Dephospho-CoA kinase carries out the last step in making coenzyme A. The target here comes from an unclassified member of the Elusimicrobiota, and the sequence may be a single domain of the protein.

Target sequence: MRIIGLTGGIASGKSLVLNEFQRVGISIISADAIAREIFYKKDVLIEVKKIFGTVDRNRIANIIFSNSKKKKLLEKIIHPKVVFELRKQIDKLRKRKLKIVIVDIPLLYEVGLEYLFNKIIVVNCSKEQQIERLIKRDKISIKEALKKIKSQITLSNKINKADYVIDNKDTKSKIKKEVKKILDKIL

The site is mostly helical and mixes hydrophobic patches with many charged side chains. The binder is a 67-residue miniprotein with three helices.

Starting design: MTAAERRRQFGRDFRRASRAAGLTSEQEKEAFRRANAIMRAARFSGLDDGFDVSLEQIRAFLRQFVQ

The site runs from target F65 and S66, past a patch around H79, to a charged stretch between R137 and K150. All structures and binding changes here come from computer prediction, with nothing measured in the lab. Each variant is built on the best design so far, the incumbent, and compared with it. Replacements are always in the binder, and the residues they touch are the target's.

The first variant combines A3R, R33I, M39K and G46D. In the binder, A3 has no steady partner, R33 rests on target S151, M39 lies against F65, and G46 makes a backbone hydrogen bond to target R57. The result is a large predicted loss, with no reliable binding pose. Glycine allows backbone shapes that aspartate resists, so the binder's loop may be strained, though no replacement can be singled out.

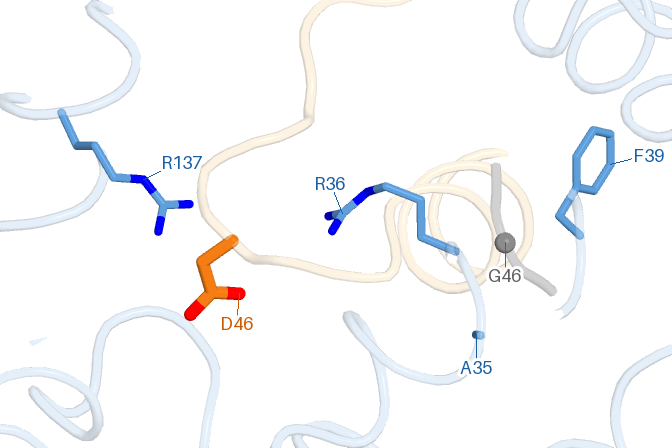
G46D laid onto the earlier design's pose near target A35, R36 and F39, with the old side chain gray, the new one orange and target residues blue. These views use one predicted model apiece and draw its polar contacts as dashes; some don't hold up in repeat predictions, and the text doesn't count them.

Next come M39K and R43S, replacing the methionine on target F65 and an arginine that forms a salt bridge with target D32. Predicted binding is essentially unchanged, so the starting design stays. The lysine still lies against F65, presumably through its hydrocarbon stem, and the serine hydrogen-bonds to D32. The salt bridge seems dispensable.

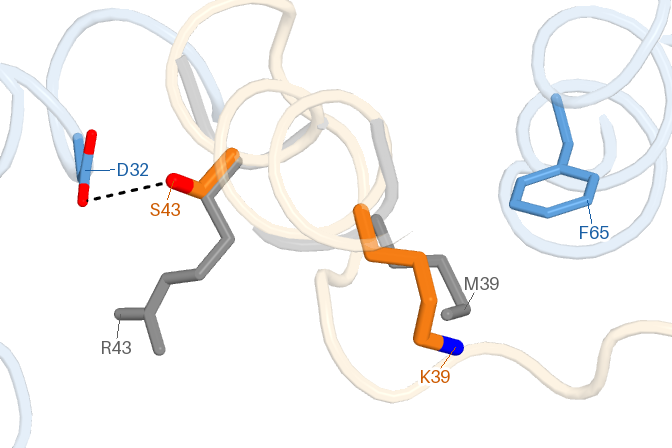
R43S and M39K with target D32 and F65.

F10V and F61I replace phenylalanines that both touch target F65, with F61 also reaching S66. The pair is predicted to destabilize the complex severely, and the model cannot place the binder with confidence. Smaller branched side chains probably cannot enclose F65 as the rings do, and may also disturb the binder's own core.

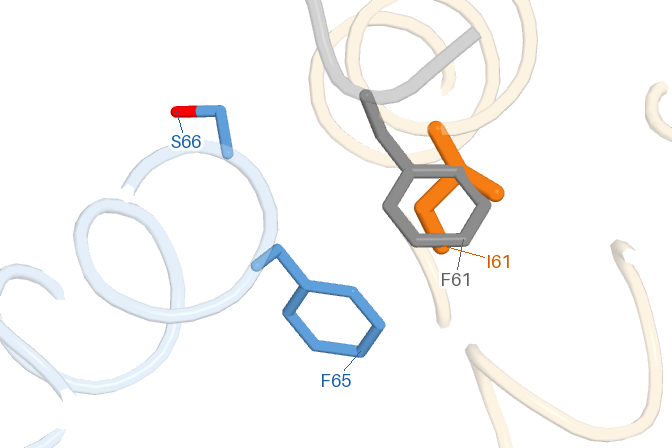
F61I beside target F65 and S66.

Another variant carries I38L, R40K and S45G. Binder I38 touches target F65 and K71, R40 hydrogen-bonds to S151, and S45 touches L74 while hydrogen-bonding to H79. A large predicted loss follows, without a dependable pose. The replacements look mild, but leucine branches differently, lysine offers fewer hydrogen bonds and glycine loosens helices. Any of these could contribute.

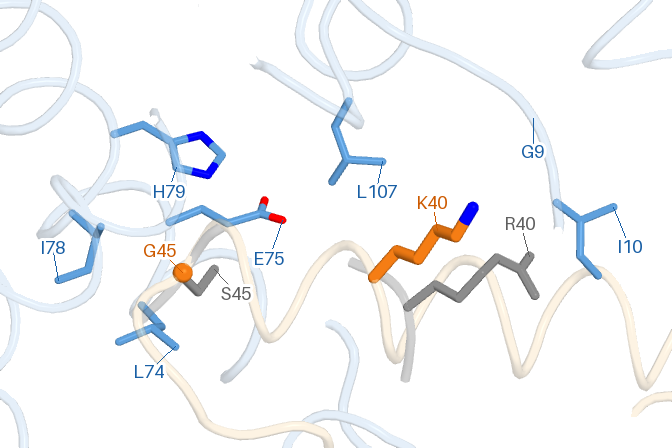
S45G and R40K with target I10, L74 and H79.

A4R lengthens an alanine that touches target K139. Predicted binding holds level, and the replacement is not kept. The arginine lies against target R137 and D138 and hydrogen-bonds to the R137 backbone. Perhaps the cost of pinning down a flexible side chain cancels the benefit.

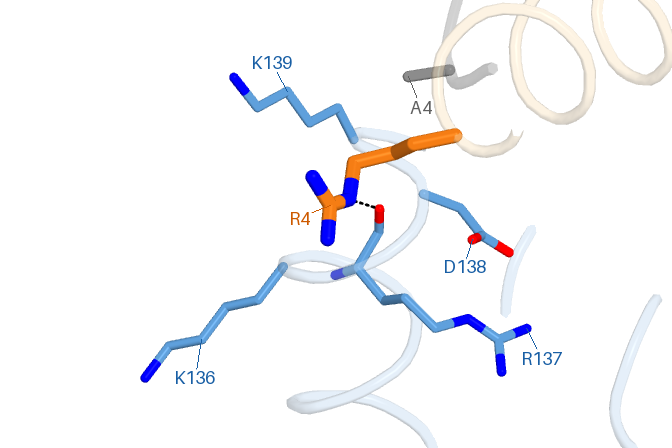
A4R beside target R137, D138 and K139.

A60L replaces an alanine in the third helix that only grazes target S66. It is predicted to improve binding and becomes the incumbent. The leucine sits against S66, and binder F51 now touches target A61. The larger side chain probably fills spare room at the edge of the interface.

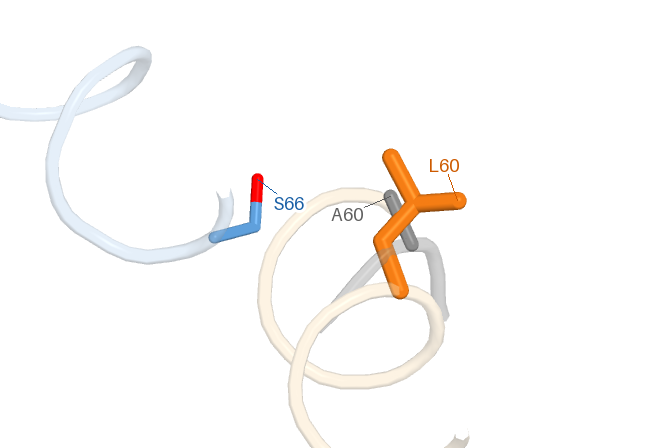
A60L next to target S66.

R43K, S45L and Q57R arrive together. Binder R43 pairs with target D32, S45 meets L74 and H79, and Q57 touches N62 and hydrogen-bonds to S66. The prediction hardly moves, and the incumbent stays. The lysine loses the salt bridge, while the leucine gives up the H79 hydrogen bond to lie against L74, E75, I78 and H79. The arginine keeps the glutamine's contacts and adds I63. Gains and losses may be cancelling.

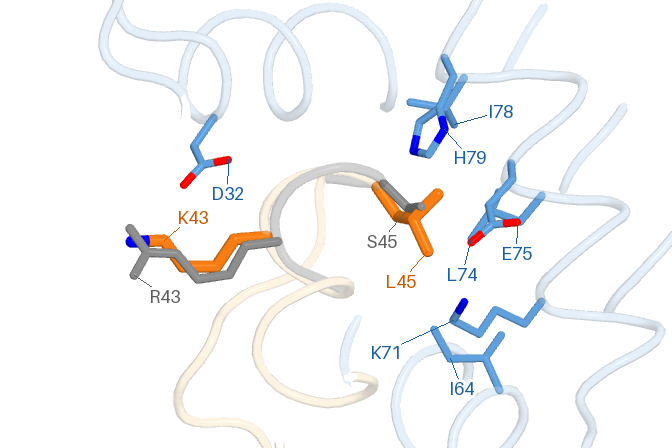
S45L and R43K with target D32, L74, E75, I78 and H79.

The next set is F44V, S45W and F61Q. Binder F44 sits in a pocket of target A31, H79, V82, V111 and L113, S45 touches L74 and H79, and F61 rests on F65 and S66. This is predicted to impair binding sharply, leaving no reliable pose. Valine would underfill the pocket, tryptophan may crowd its rim, and glutamine removes a ring from beside F65.

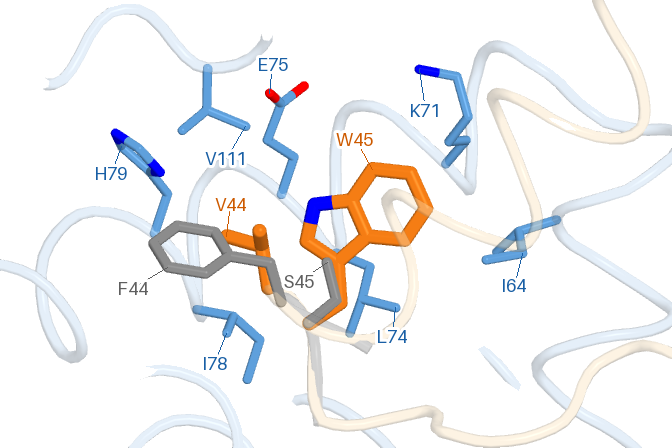
F44V and S45W among target L74, I78, H79 and V111.

G11D, R33I and D52N change a glycine with no steady partner, an arginine that only brushes target S151, and an aspartate whose backbone bonds to target N58 and N62. The outcome is a predicted gain, and all three are carried forward. Binder D11 forms a salt bridge with target K148 and touches I140, despite the like charge of D138 nearby. The isoleucine lies across K147, K150 and S151, and the asparagine keeps the N62 bond. Adding an acid and removing an arginine plausibly suits this lysine-rich face. It also seems unlikely that R33I alone sank the first variant.

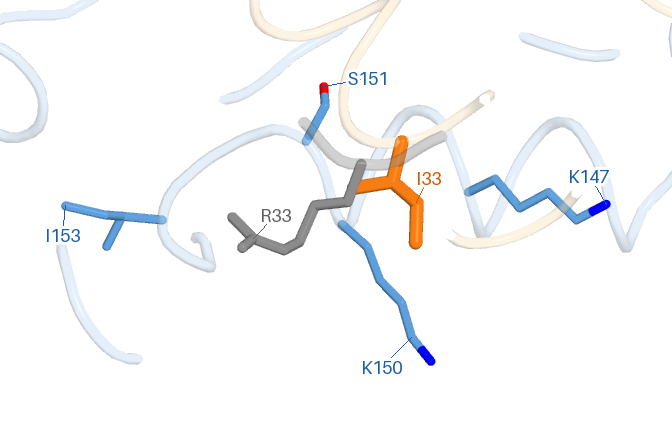
R33I against target K147, K150 and S151.

R43K is now tried alone, where the arginine rests against target D32. There is no appreciable predicted change, so the arginine remains. Lysine makes the same contact, which suggests a tolerant position.

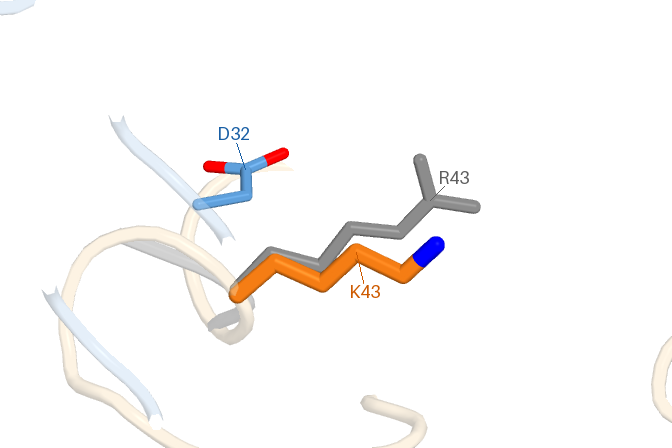
R43K beside target D32.

I33L, N36S, S54T and L60I follow. Binder I33 spans target K147, K150 and S151, N36 touches K148, S54 hydrogen-bonds to N62, and L60 rests on S66. The variant is predicted to destabilize the complex. L33 reaches only S151, S36 loses K148, and T54 keeps just the backbone bond to N62, while the isoleucine still meets S66. Thinner coverage of the target's lysines is one likely cost.

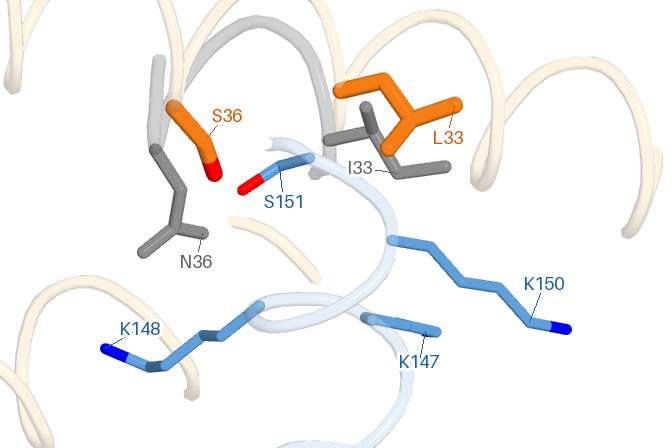
I33L and N36S with target K147, K148, K150 and S151.

Then come F32H, I33T, I38Y and F51K. Binder F32 lies across target E144, K147 and K148, with I33 beside it on K147, K150 and S151. I38 touches F65 and K71, and F51 touches A61. The predicted loss is large. The tyrosine keeps its predecessor's contacts, but the other new residues find no steady partner. This stretch of the target, though charged, appears to favor hydrophobic cover for its long side chains.

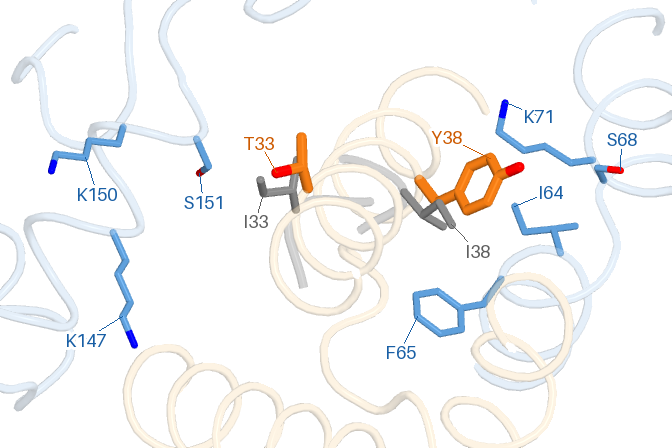
I38Y and I33T with target F65, K71, K147, K150 and S151.

A35E and F51K put charges where the binder touches target F65 and A61, respectively. Together they are predicted to impair binding heavily, and no confident placement emerges. Burying charge against nonpolar surface is a likely cause, although the two effects cannot be separated.

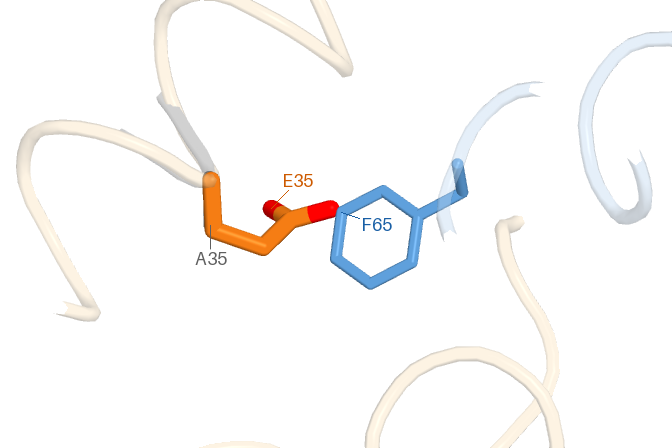
A35E laid onto the earlier design's pose beside target F65.

V53I and Q57R change a loop valine on target F65 and the glutamine that meets N62 and S66. The pair is predicted to stabilize the complex and becomes the incumbent. The isoleucine reaches target A61 and N62 as well as F65, while the arginine adds I63 and retains the S66 hydrogen bond. Both seem to extend existing contacts, and either could account for the benefit.

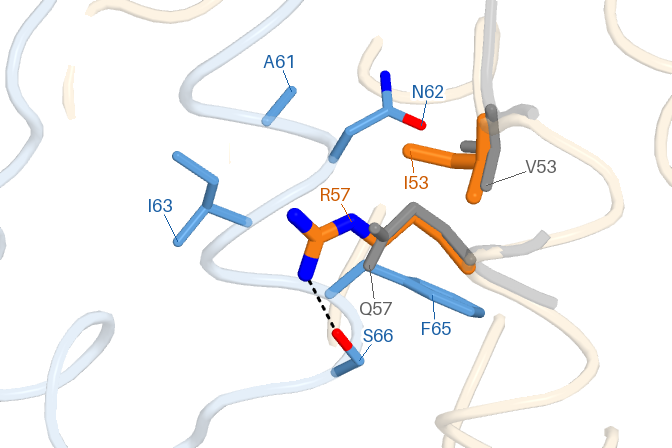
Q57R and V53I with target A61, N62, I63, F65 and S66.

F32H, N36E, G46Y and N52W make up another variant. Binder F32 covers target E144, K147 and K148, and N36 touches K148. In the loop, G46 bonds to target R57, and N52 to N58 and N62. A large predicted loss results, with no trustworthy pose. Bulky rings may distort the loop, and histidine is a more polar stand-in for phenylalanine.

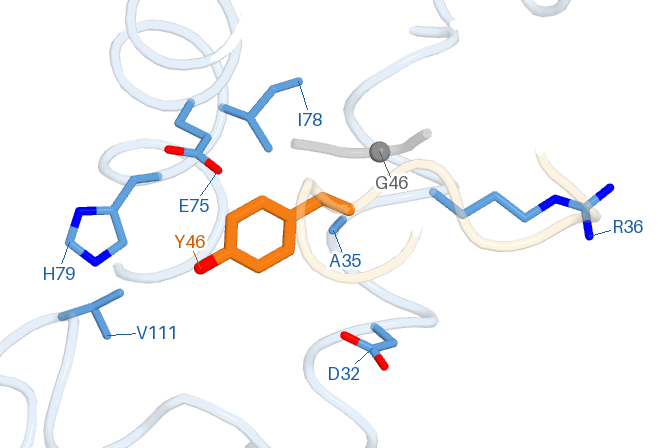
G46Y near target D32, A35, R36 and H79.

M39K returns by itself, replacing the methionine on target F65. Predicted binding stays about level, and the incumbent stands. Lysine again keeps the contact, so this position probably lies at the edge of the F65 cluster, where a charged tip can reach water.

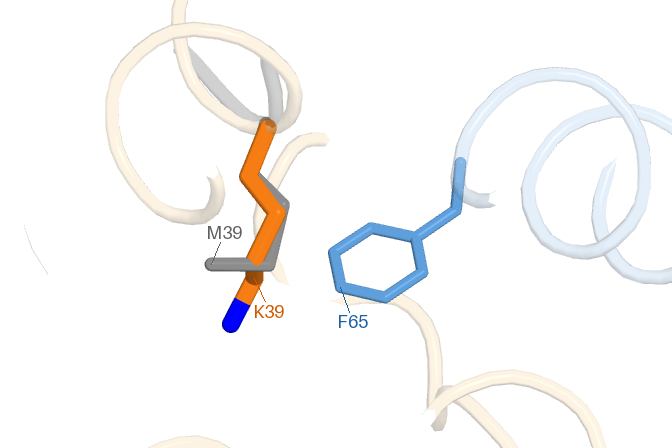
M39K beside target F65.

Next are F32L, A37F, I58K and L60Y. Binder F32 spans target E144, K147 and K148, A37 touches S151, I58 grazes F65, and L60 meets S66. They are predicted to destabilize the complex greatly. L32 has no steady partner, F37 reaches target L107 and E110, and binder I33 loses K147 and K150. The lysine and tyrosine touch what their predecessors did. The second helix may have shifted away from the target's lysines.

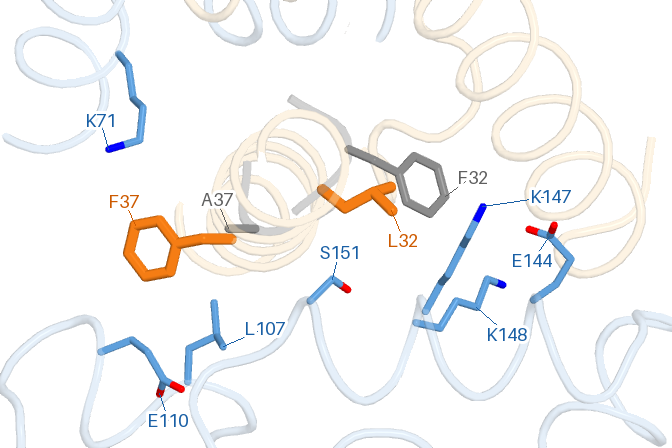
F32L and A37F with target L107, E110, E144, K147 and K148.

Q9R, M39A, A41S and S45L are tried together. Binder Q9 has no steady partner, M39 touches target F65, A41 grazes L107, and S45 meets L74 and H79. This brings a predicted gain, and all four are kept. The leucine lies against L74, E75 and H79, while R9 and A39 make no steady contact and S41 only brushes K71 and L107. The leucine is a tempting explanation, but it also appeared in a neutral variant, so the contacts do not settle the cause.

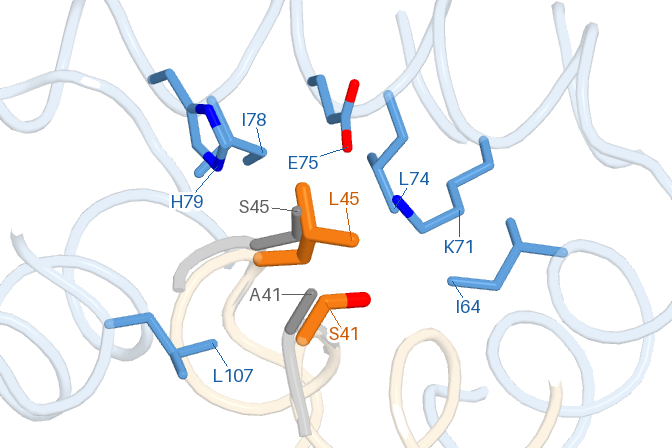
S45L and A41S with target K71, L74, E75, H79 and L107.

That variant is the best overall, with a confidently modelled interface and a large predicted gain over the start. It carries Q9R, G11D, R33I, M39A, A41S, S45L, D52N, V53I, Q57R and A60L.

Final design: MTAAERRRRFDRDFRRASRAAGLTSEQEKEAFIRANAIARSARFLGLDDGFNISLERIRLFLRQFVQ

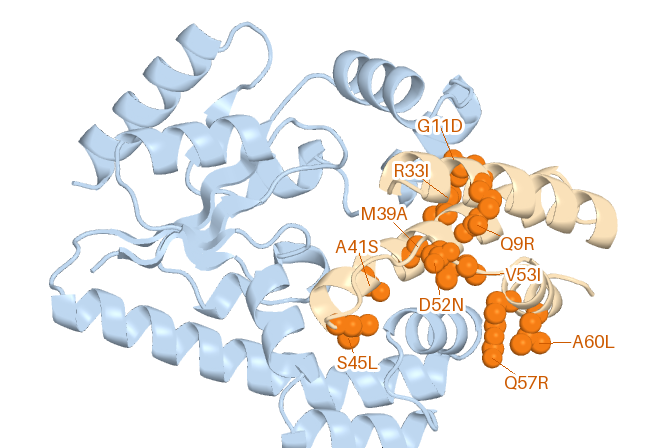
The final complex, with the target pale blue, the binder pale orange and side chains that differ from the start as orange spheres.

The predictions favor a binder that surrounds target F65 with nonpolar side chains: aromatic F10 and F61, small A35, and branched I38 and I53. Nearby, binder L60 against target S66 is the only gain traced to a single replacement. Binder F44 fills the pocket by target H79, V82 and V111, with L45 alongside. The loop supplies L47 for the patch at target F39 and I64, D48 to pair with target R36 and R57, and backbone hydrogen bonds to target R57 and N62. On the lysine-rich face, the predictions favor binder F32 and I33 across the long side chains and an acid at position 11 opposite target K148.

Binder positions 4, 39 and 43 appear tolerant. The changes to avoid, all seen only in combinations with large predicted losses, are replacing binder F10, F32, F44 or F61, putting charge at position 35 or 51, and giving G46 a side chain.